The target is the ribosomal silencing factor RsfS from Bacillota: MTLKEVIIAAIEEKKGANLTVCDFENQGYIVDAYLIADAPSIRQVAAIVDQIEESVKKAGYTIYRIEGGKESRWILVDCGDVVAHIFQTEERSVYQLERLWADACKQK

The starting binder is a nanobody, numbered sequentially along its chain: QVQLVETGGGLVQPGGSLRLSCTASGFTFGASAMTWYRQAPGKQRELVAVIMIRTNLTNYTDSVRGRFTISRDNTKNMVYLQMNSLKPEDTAVYYCNVPGRDSWGQGTQVTVSS

A model of the two together, with the target as the first chain:
């Protein structure tokens, strides 16, 4: 499985909602994609991130950094070519991160 | 805990320029993203600009695109918002934030008035 597929599967396994894929292919960036999802509680946000970490490592990919922790409403998981953004649902509506690159982002 | 301090606000005439600074303490090089928001009186806080630190991806809300530039200085752990061609509708308190932070600072007031 590709890195993107591994992370998508991890998000879906923990019932992440409104999964959006932002494709930056050929944009001159060093990242290929953002994956953006939300969950109704900070506990479920953390559970999704834990599953991403476990699945990415099991598949033989590297996690460079996780920004945020158990009390965070927005956690960023940097896996190199793919970056995951996991939000608590209300917090996602404040940031609306995918709107900044609306042409590149499609809900899955 | 990350502590973020916004500075650089002030009173400026329409068409003028200001540069806002977001200084981080307790935060090292490797902040994954930094954002600027603003809140005008009686309105909801809105996103203005974002920079994704490791990838250098930047973006802006449509009303400021082409006029505002977000940038960073990792050596000083600082992020800037250069605001050019300022308009009265840019009047607001400006805030910076990062992933994982749950609270907002005092912000910095920008007033654009003739």
């Amino acid at each position: 499985m590709t890195l993107k597929e591994v992370i998508i599967a991890a998000i879906e396994e923990k019932k992440g909602a409104n999964l959006t894929v932002c494709d930056f292919e050929n944009q001159g960036y060093i990242v290929d994609a953002y994956l953006i999802a939300d969950a109704p509680s900070i506990r479920q946000v953390a559970a999704i991130v834990d599953q991403i970490e476990e699945s990415v490592k099991k598949a033989g990919y590297t996690i460079y950094r996780i920004e945020g922790g158990k009390e965070s409403r927005w956690i960023l998981v940097d896996c190199g070519d793919v970056v995951a953004h996991i939000f608590q649902t209300e917090e996602r509506s404040v940031y609306q991160l995918e709107r900044l690159w609306a042409d590149a982002c499609k809900q899955k | 805990q990350v502590q973020l301090v916004e500075t650089g606000g002030g009173l400026v005439q329409p068409g003028g320029s200001l540069r806002l600074s977001c200084t981080a303490s307790g935060f090292t090089f490797g902040a994954s993203a930094m954002t600027w928001y603003r809140q005008a009186p009686g309105k909801q806080r809105e996103l203005v600009a974002v920079i994704m630190i490791r990838t250098n991806l930047t973006n802006y809300t449509d009303s400021v695109r082409g006029r505002f530039t977000i940038s960073r200085d990792n050596t000083k752990n600082m992020v800037y918002l250069q605001m050019n061609s300022l308009k009265p509708e840019d009047t607001a308190v400006y805030y910076c934030n990062v992933p994982g932070r749950d609270s907002w600072g005092q912000g910095t007031q920008v007033t654009v008035s003739s």

All structures and binding outcomes here are computed predictions, and experiments might show something different.

## Round 1: Val50 and Gly100

The binder's Val50 rests against target Leu100 and Trp101, while its Gly100 hydrogen-bonds backbone to backbone with target Trp74. Would you expect Val50 to Ile and Gly100 to Arg to help engagement?

No, they are predicted to hinder it, and the starting design remains the incumbent. No reliable placement emerges, so contacts cannot tell us why.

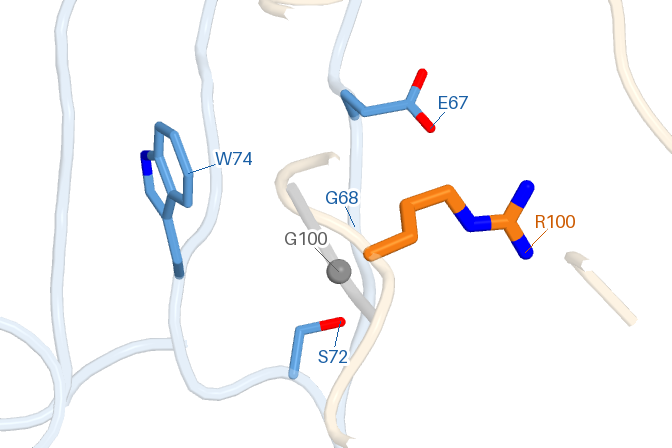
Gly100 to Arg, with the old residue gray, the new one orange, and target Glu67, Ser72 and Trp74 blue. In every panel, a dashed line is a polar contact in that particular model; the text follows the consensus of the predictions, so the two can differ.

## Round 2: Ser32 and Asn59

The binder's Ser32 hydrogen-bonds to target Glu67, and its Asn59 to the backbone of target Leu100. Would I regret ordering Ser32 to Pro with Asn59 to Ile?

Probably; predicted binding gets much worse. The pose is uncertain, but neither new side chain can form hydrogen bonds, and proline may distort the CDR1 loop.

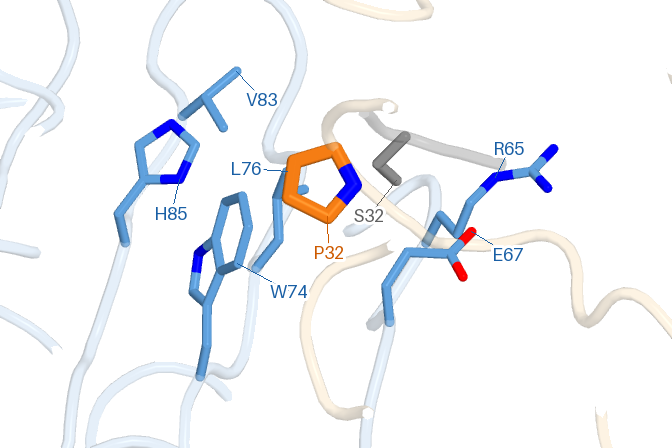
Ser32 to Pro, overlaid on the earlier pose, near target Arg65, Glu67 and Trp74.

## Round 3: Phe27 and Pro99

The binder's Phe27 grazes target Glu67, and its Pro99 lies against target Trp74 and Leu76. Would binding be better or worse after Phe27 to Tyr and Pro99 to Ile?

Worse, by prediction. Tyr27 settles against Glu67, but Ile99 keeps only Trp74, and binder Gly100 loses its backbone bond. Proline may hold CDR3 in the shape that bond needs.

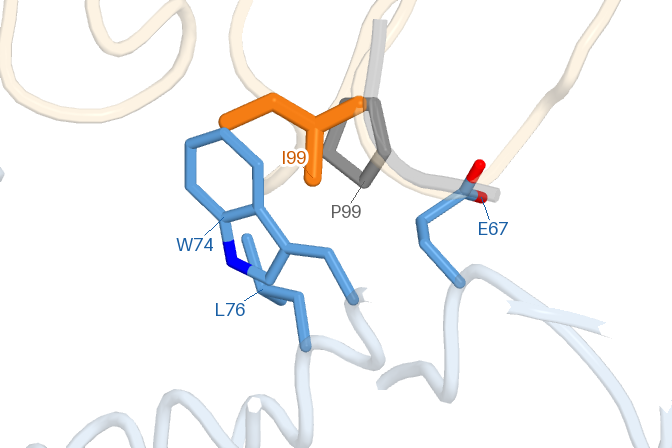
Pro99 to Ile beside target Glu67, Trp74 and Leu76.

## Round 4: Phe29 and Pro99

The binder's Phe29 has no lasting target contact, whereas Pro99 meets target Trp74 and Leu76. Is Phe29 to Arg with Pro99 to Val an improvement over the incumbent?

No, it's a predicted step backward, without a dependable pose. Losing proline is again a suspect, though either change could be responsible.

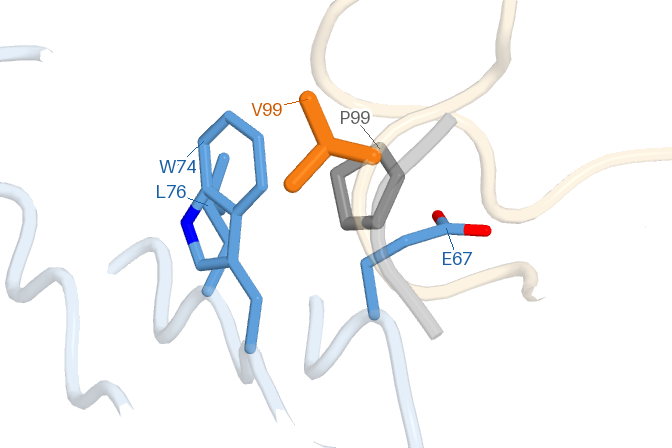
Pro99 to Val beside target Glu67, Trp74 and Leu76.

## Round 5: Ala33

In CDR1, the binder's small Ala33 touches only target Trp74. Up, down, or flat: how does Ala33 to Phe affect binding?

Sharply up in the prediction, making this the new incumbent. The ring reaches target Tyr34, Trp74, Leu76, His85 and Leu97, although binder Ser32 stops pressing on target Glu67. Phenylalanine probably fills a largely hydrophobic hollow that alanine leaves empty, shielding it from water.

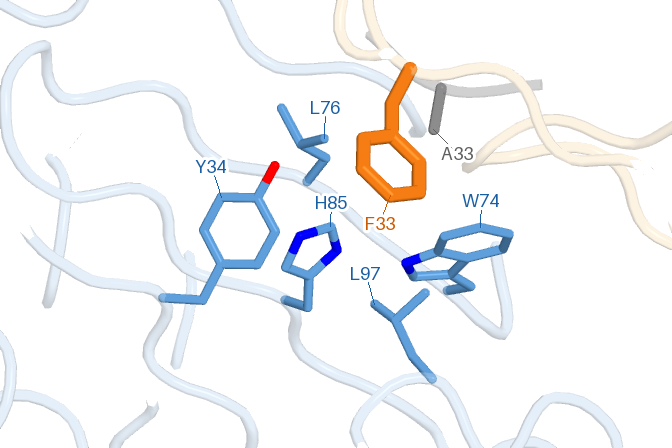
Ala33 to Phe among target Tyr34, Trp74, Leu76, His85 and Leu97.

## Round 6: Ala31 and Gly100

The binder's Ala31 brushes target Arg65 and Glu67, and its Gly100 backbone now bonds to target Ser72 and Trp74. Would you expect Ala31 to Glu and Gly100 to Gln to help?

No, they are expected to hinder engagement badly. Glu31 meets Arg65 but approaches the negative target Asp78, while Gln100 trades the backbone bonds for contact with Glu67. Repulsion and lost bonds could both contribute.

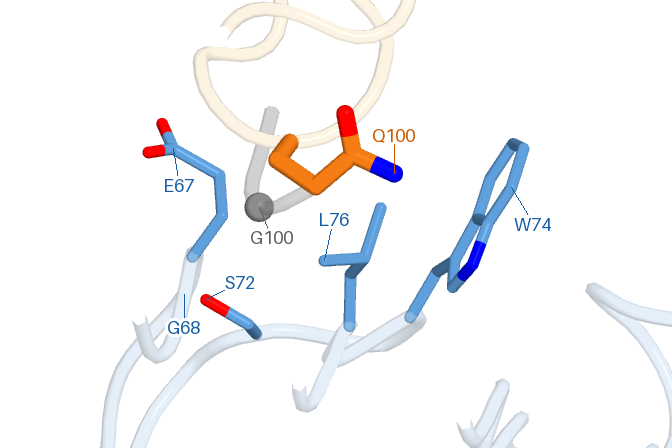
Gly100 to Gln near target Glu67, Ser72 and Trp74.

## Round 7: Phe33 and Pro99

The binder's Phe33 and Pro99 both contact target Trp74 and Leu76, among others. Would I regret ordering Phe33 to Ala with Pro99 to Met?

Probably; modelled binding falls steeply, with no trustworthy pose. Emptying the hollow likely undoes the earlier gain, and methionine may add to the damage.

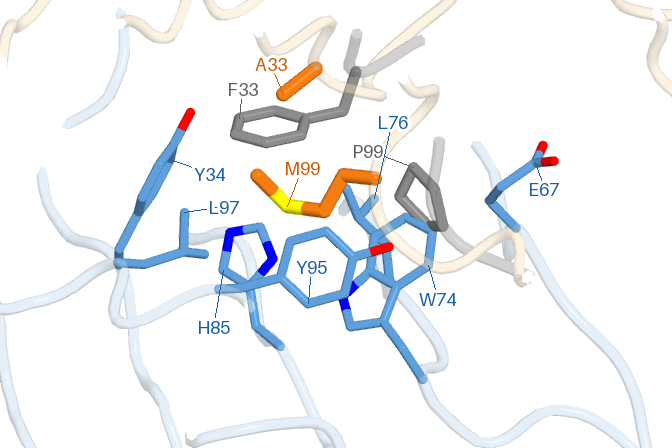
Phe33 to Ala and Pro99 to Met near target Tyr34, Trp74 and Leu76.

## Round 8: Gly100

The binder's Gly100 holds target Ser72 and Trp74 through its backbone. Would binding be better or worse after Gly100 to Ser alone?

Worse, the prediction says. Ser100 loses those bonds and only skims target Glu67, Gly68 and Ser72. Perhaps this arrangement needs a backbone shape that glycine adopts most easily.

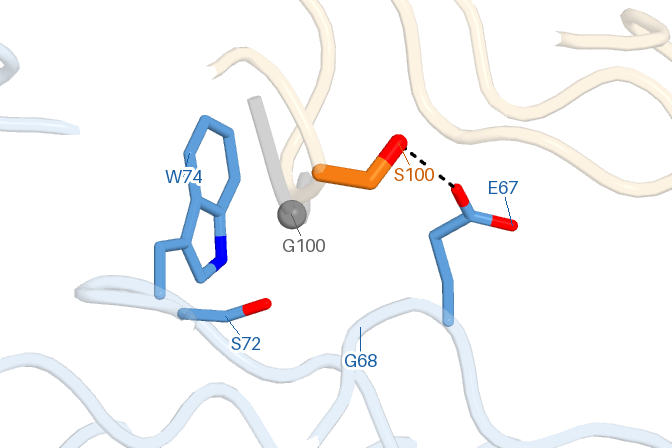
Gly100 to Ser near target Glu67, Gly68, Ser72 and Trp74.

## Round 9: Gly100 again

Take the same glycine, bonded to target Ser72 and Trp74. Is Gly100 to Ile an improvement over the incumbent?

No, it's a large predicted step backward. Ile100 lies against target Glu67, Trp74 and Leu76, but the backbone bonds vanish, as do hydrogen bonds from binder Gly30 and Tyr37. The branched side chain may shift the whole binder.

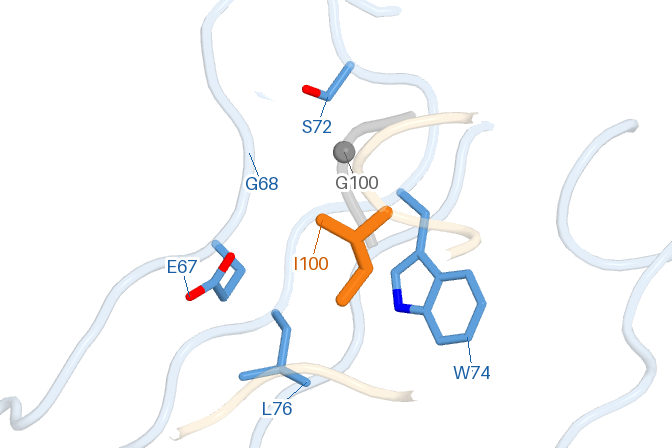
Gly100 to Ile near target Glu67, Trp74 and Leu76.

## Round 10: Leu57

In CDR2, the binder's Leu57 nestles against target Phe24, Tyr29 and Trp101. Up, down, or flat: what does Leu57 to Tyr do?

Predicted binding is flat, so the incumbent stays. Tyr57 gains a hydrogen bond to Trp101 but loses Phe24, and binder Met52 sheds contacts. The effects plausibly cancel.

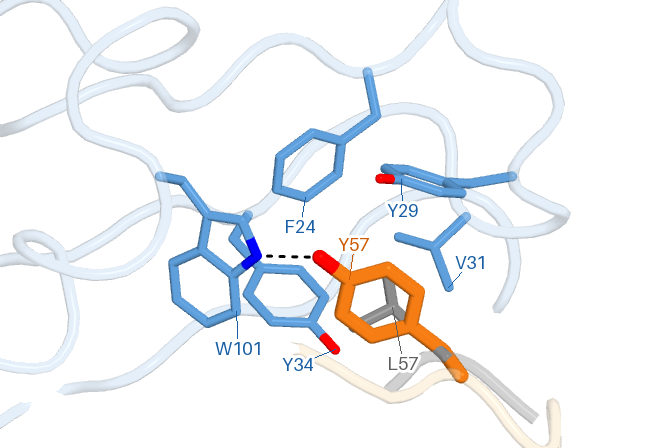
Leu57 to Tyr among target Phe24, Tyr29 and Trp101.

## Round 11: Asn59 and Gly100

The binder's Asn59 bonds to the backbone of target Leu100 and touches target Trp101; its Gly100 still holds target Ser72 and Trp74. Would you expect Asn59 to Gly and Gly100 to Gln to help?

Yes, they are predicted to help, and both carry forward. Gln100 spreads across target Glu67, Trp74 and Leu76. Gly59 makes little contact, but the neighbouring binder Thr58 gains a backbone bond to Trp101. Glycine may let CDR2 settle differently. Since Gln100 also appears in round 6's loss, we cannot credit it alone.

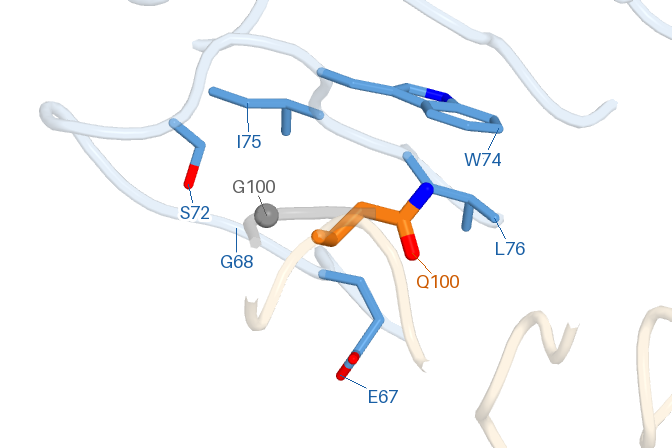
Gly100 to Gln beside target Glu67, Trp74, Ile75 and Leu76.

## Round 12: Leu57 and Asn97

The binder's Leu57 now touches target Phe24, Tyr29, Val31, Tyr34 and Trp101, while its Asn97 has no steady partner. Is Leu57 to Phe with Asn97 to Thr an improvement?

Yes, a predicted improvement, and the new incumbent. Phe57 keeps the same neighbours, and Thr97 still lacks stable contact. A ring without tyrosine's hydroxyl may suit this aromatic patch, though threonine could help indirectly.

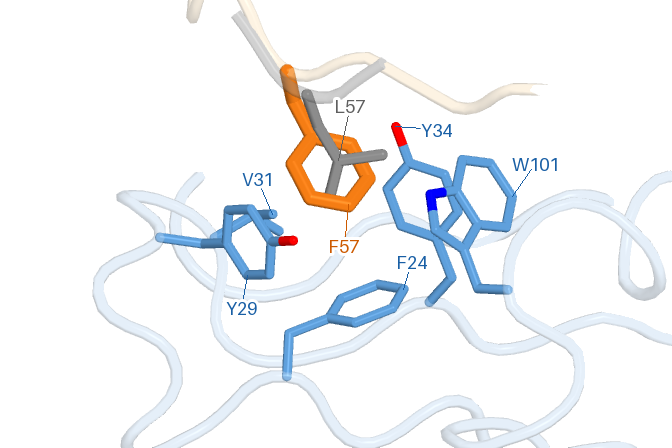
Leu57 to Phe among target Phe24, Tyr29, Val31, Tyr34 and Trp101.

## Round 13: Arg54 and Gln100

The binder's Arg54 forms a salt bridge with target Asp78. Its Gln100 covers target Glu67, Trp74, Ile75 and Leu76. Up, down, or flat for Arg54 to His with Gln100 to Arg?

Far down, as computed. His54 bonds to target Arg65 instead, and Arg100 pairs with Glu67 but abandons the hydrophobic surface. The new polar contacts apparently cannot repay those losses.

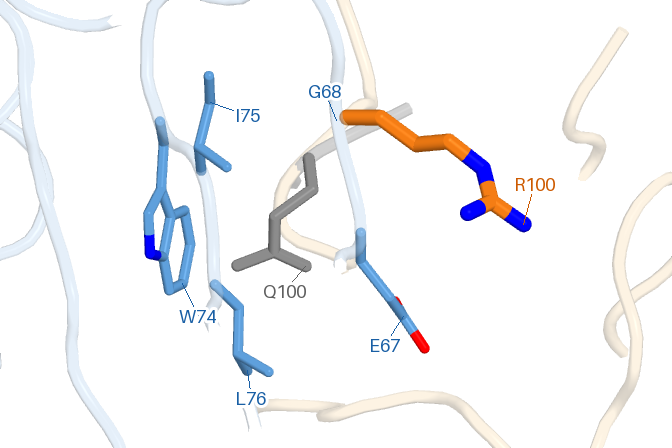
Gln100 to Arg near target Glu67, Trp74 and Leu76.

## Round 14: Thr28 and Gln100

The binder's Thr28 scarcely reaches target Arg65, while Gln100 covers the target's Trp74 patch and bonds to target Ser72. Would I regret ordering Thr28 to Glu with Gln100 to Ile?

Not really; predicted binding is about the same, and the incumbent stays. Glu28 forms a salt bridge with Arg65, while Ile100 keeps most of the packing but loses the Ser72 bond, perhaps an even trade.

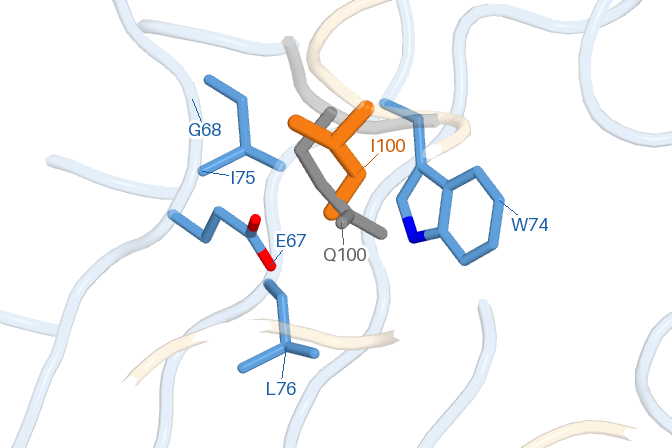
Gln100 to Ile near target Glu67, Trp74 and Leu76.

## Round 15: Thr55 and Arg101

The binder's Thr55 touches target Ile30, and its Arg101 pairs with target Glu67 despite lying near target Arg65. Would binding be better or worse after Thr55 to Glu and Arg101 to Thr?

Much worse, by prediction. Glu55 adds contact with target Val31 but approaches target Asp78, and Thr101 disengages. Charge repulsion and the lost salt bridge are both plausible causes.

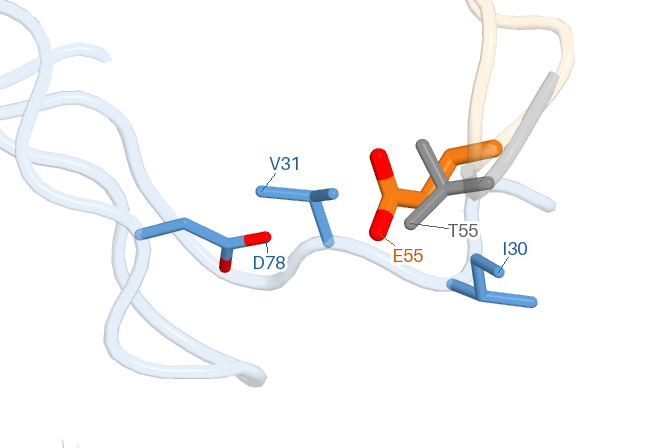
Thr55 to Glu near target Ile30, Val31 and Asp78.

## Round 16: Thr55 and Gly59

The binder's Thr55 rests on target Ile30, and its Gly59 grazes target Leu100 and Trp101. Is Thr55 to Ser with Gly59 to Asn an improvement?

No, it's a major predicted setback. Ser55 keeps Ile30 and Asn59 regains its hydrogen bond, yet binder Leu47, Met52 and Arg54 lose contact with target Leu97, Leu76 and Tyr64, respectively. The pair may compromise the wider fit.

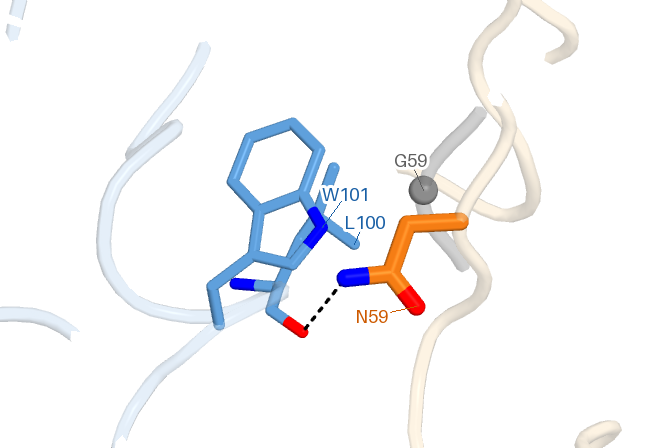
Gly59 to Asn beside target Leu100 and Trp101.

## What the predictions favor

The best design comes from round 12 and is predicted to bind far better than the start. It carries Ala33 to Phe, Leu57 to Phe, Asn59 to Gly, Asn97 to Thr and Gly100 to Gln: QVQLVETGGGLVQPGGSLRLSCTASGFTFGASFMTWYRQAPGKQRELVAVIMIRTNFTGYTDSVRGRFTISRDNTKNMVYLQMNSLKPEDTAVYYCTVPQRDSWGQGTQVTVSS

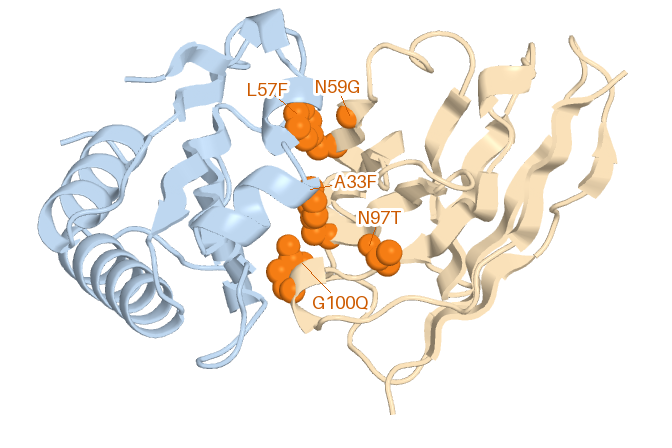
The final complex, with the target pale blue, the binder pale orange and changed side chains as orange spheres.

So what does RsfS want from a binder? The predictions most clearly favor an aromatic ring at binder position 33, beside target Trp74 and Leu76. They also favor Phe57 against the target's Phe24 and Tyr29 patch, and tiny Gly59, although each arrives with a companion change.

In CDR3, the favored binder keeps Pro99, while position 100 depends on context. Glycine beats serine and isoleucine when its backbone bonds are at stake, but glutamine or isoleucine can lie across target Trp74 in designs carrying Gly59.

Finally, the predictions favor keeping binder Arg54 and Arg101 paired with target Asp78 and Glu67. They argue against acidic side chains near Asp78, as at binder positions 31 and 55, and against gaining a local contact at the expense of the surrounding fit.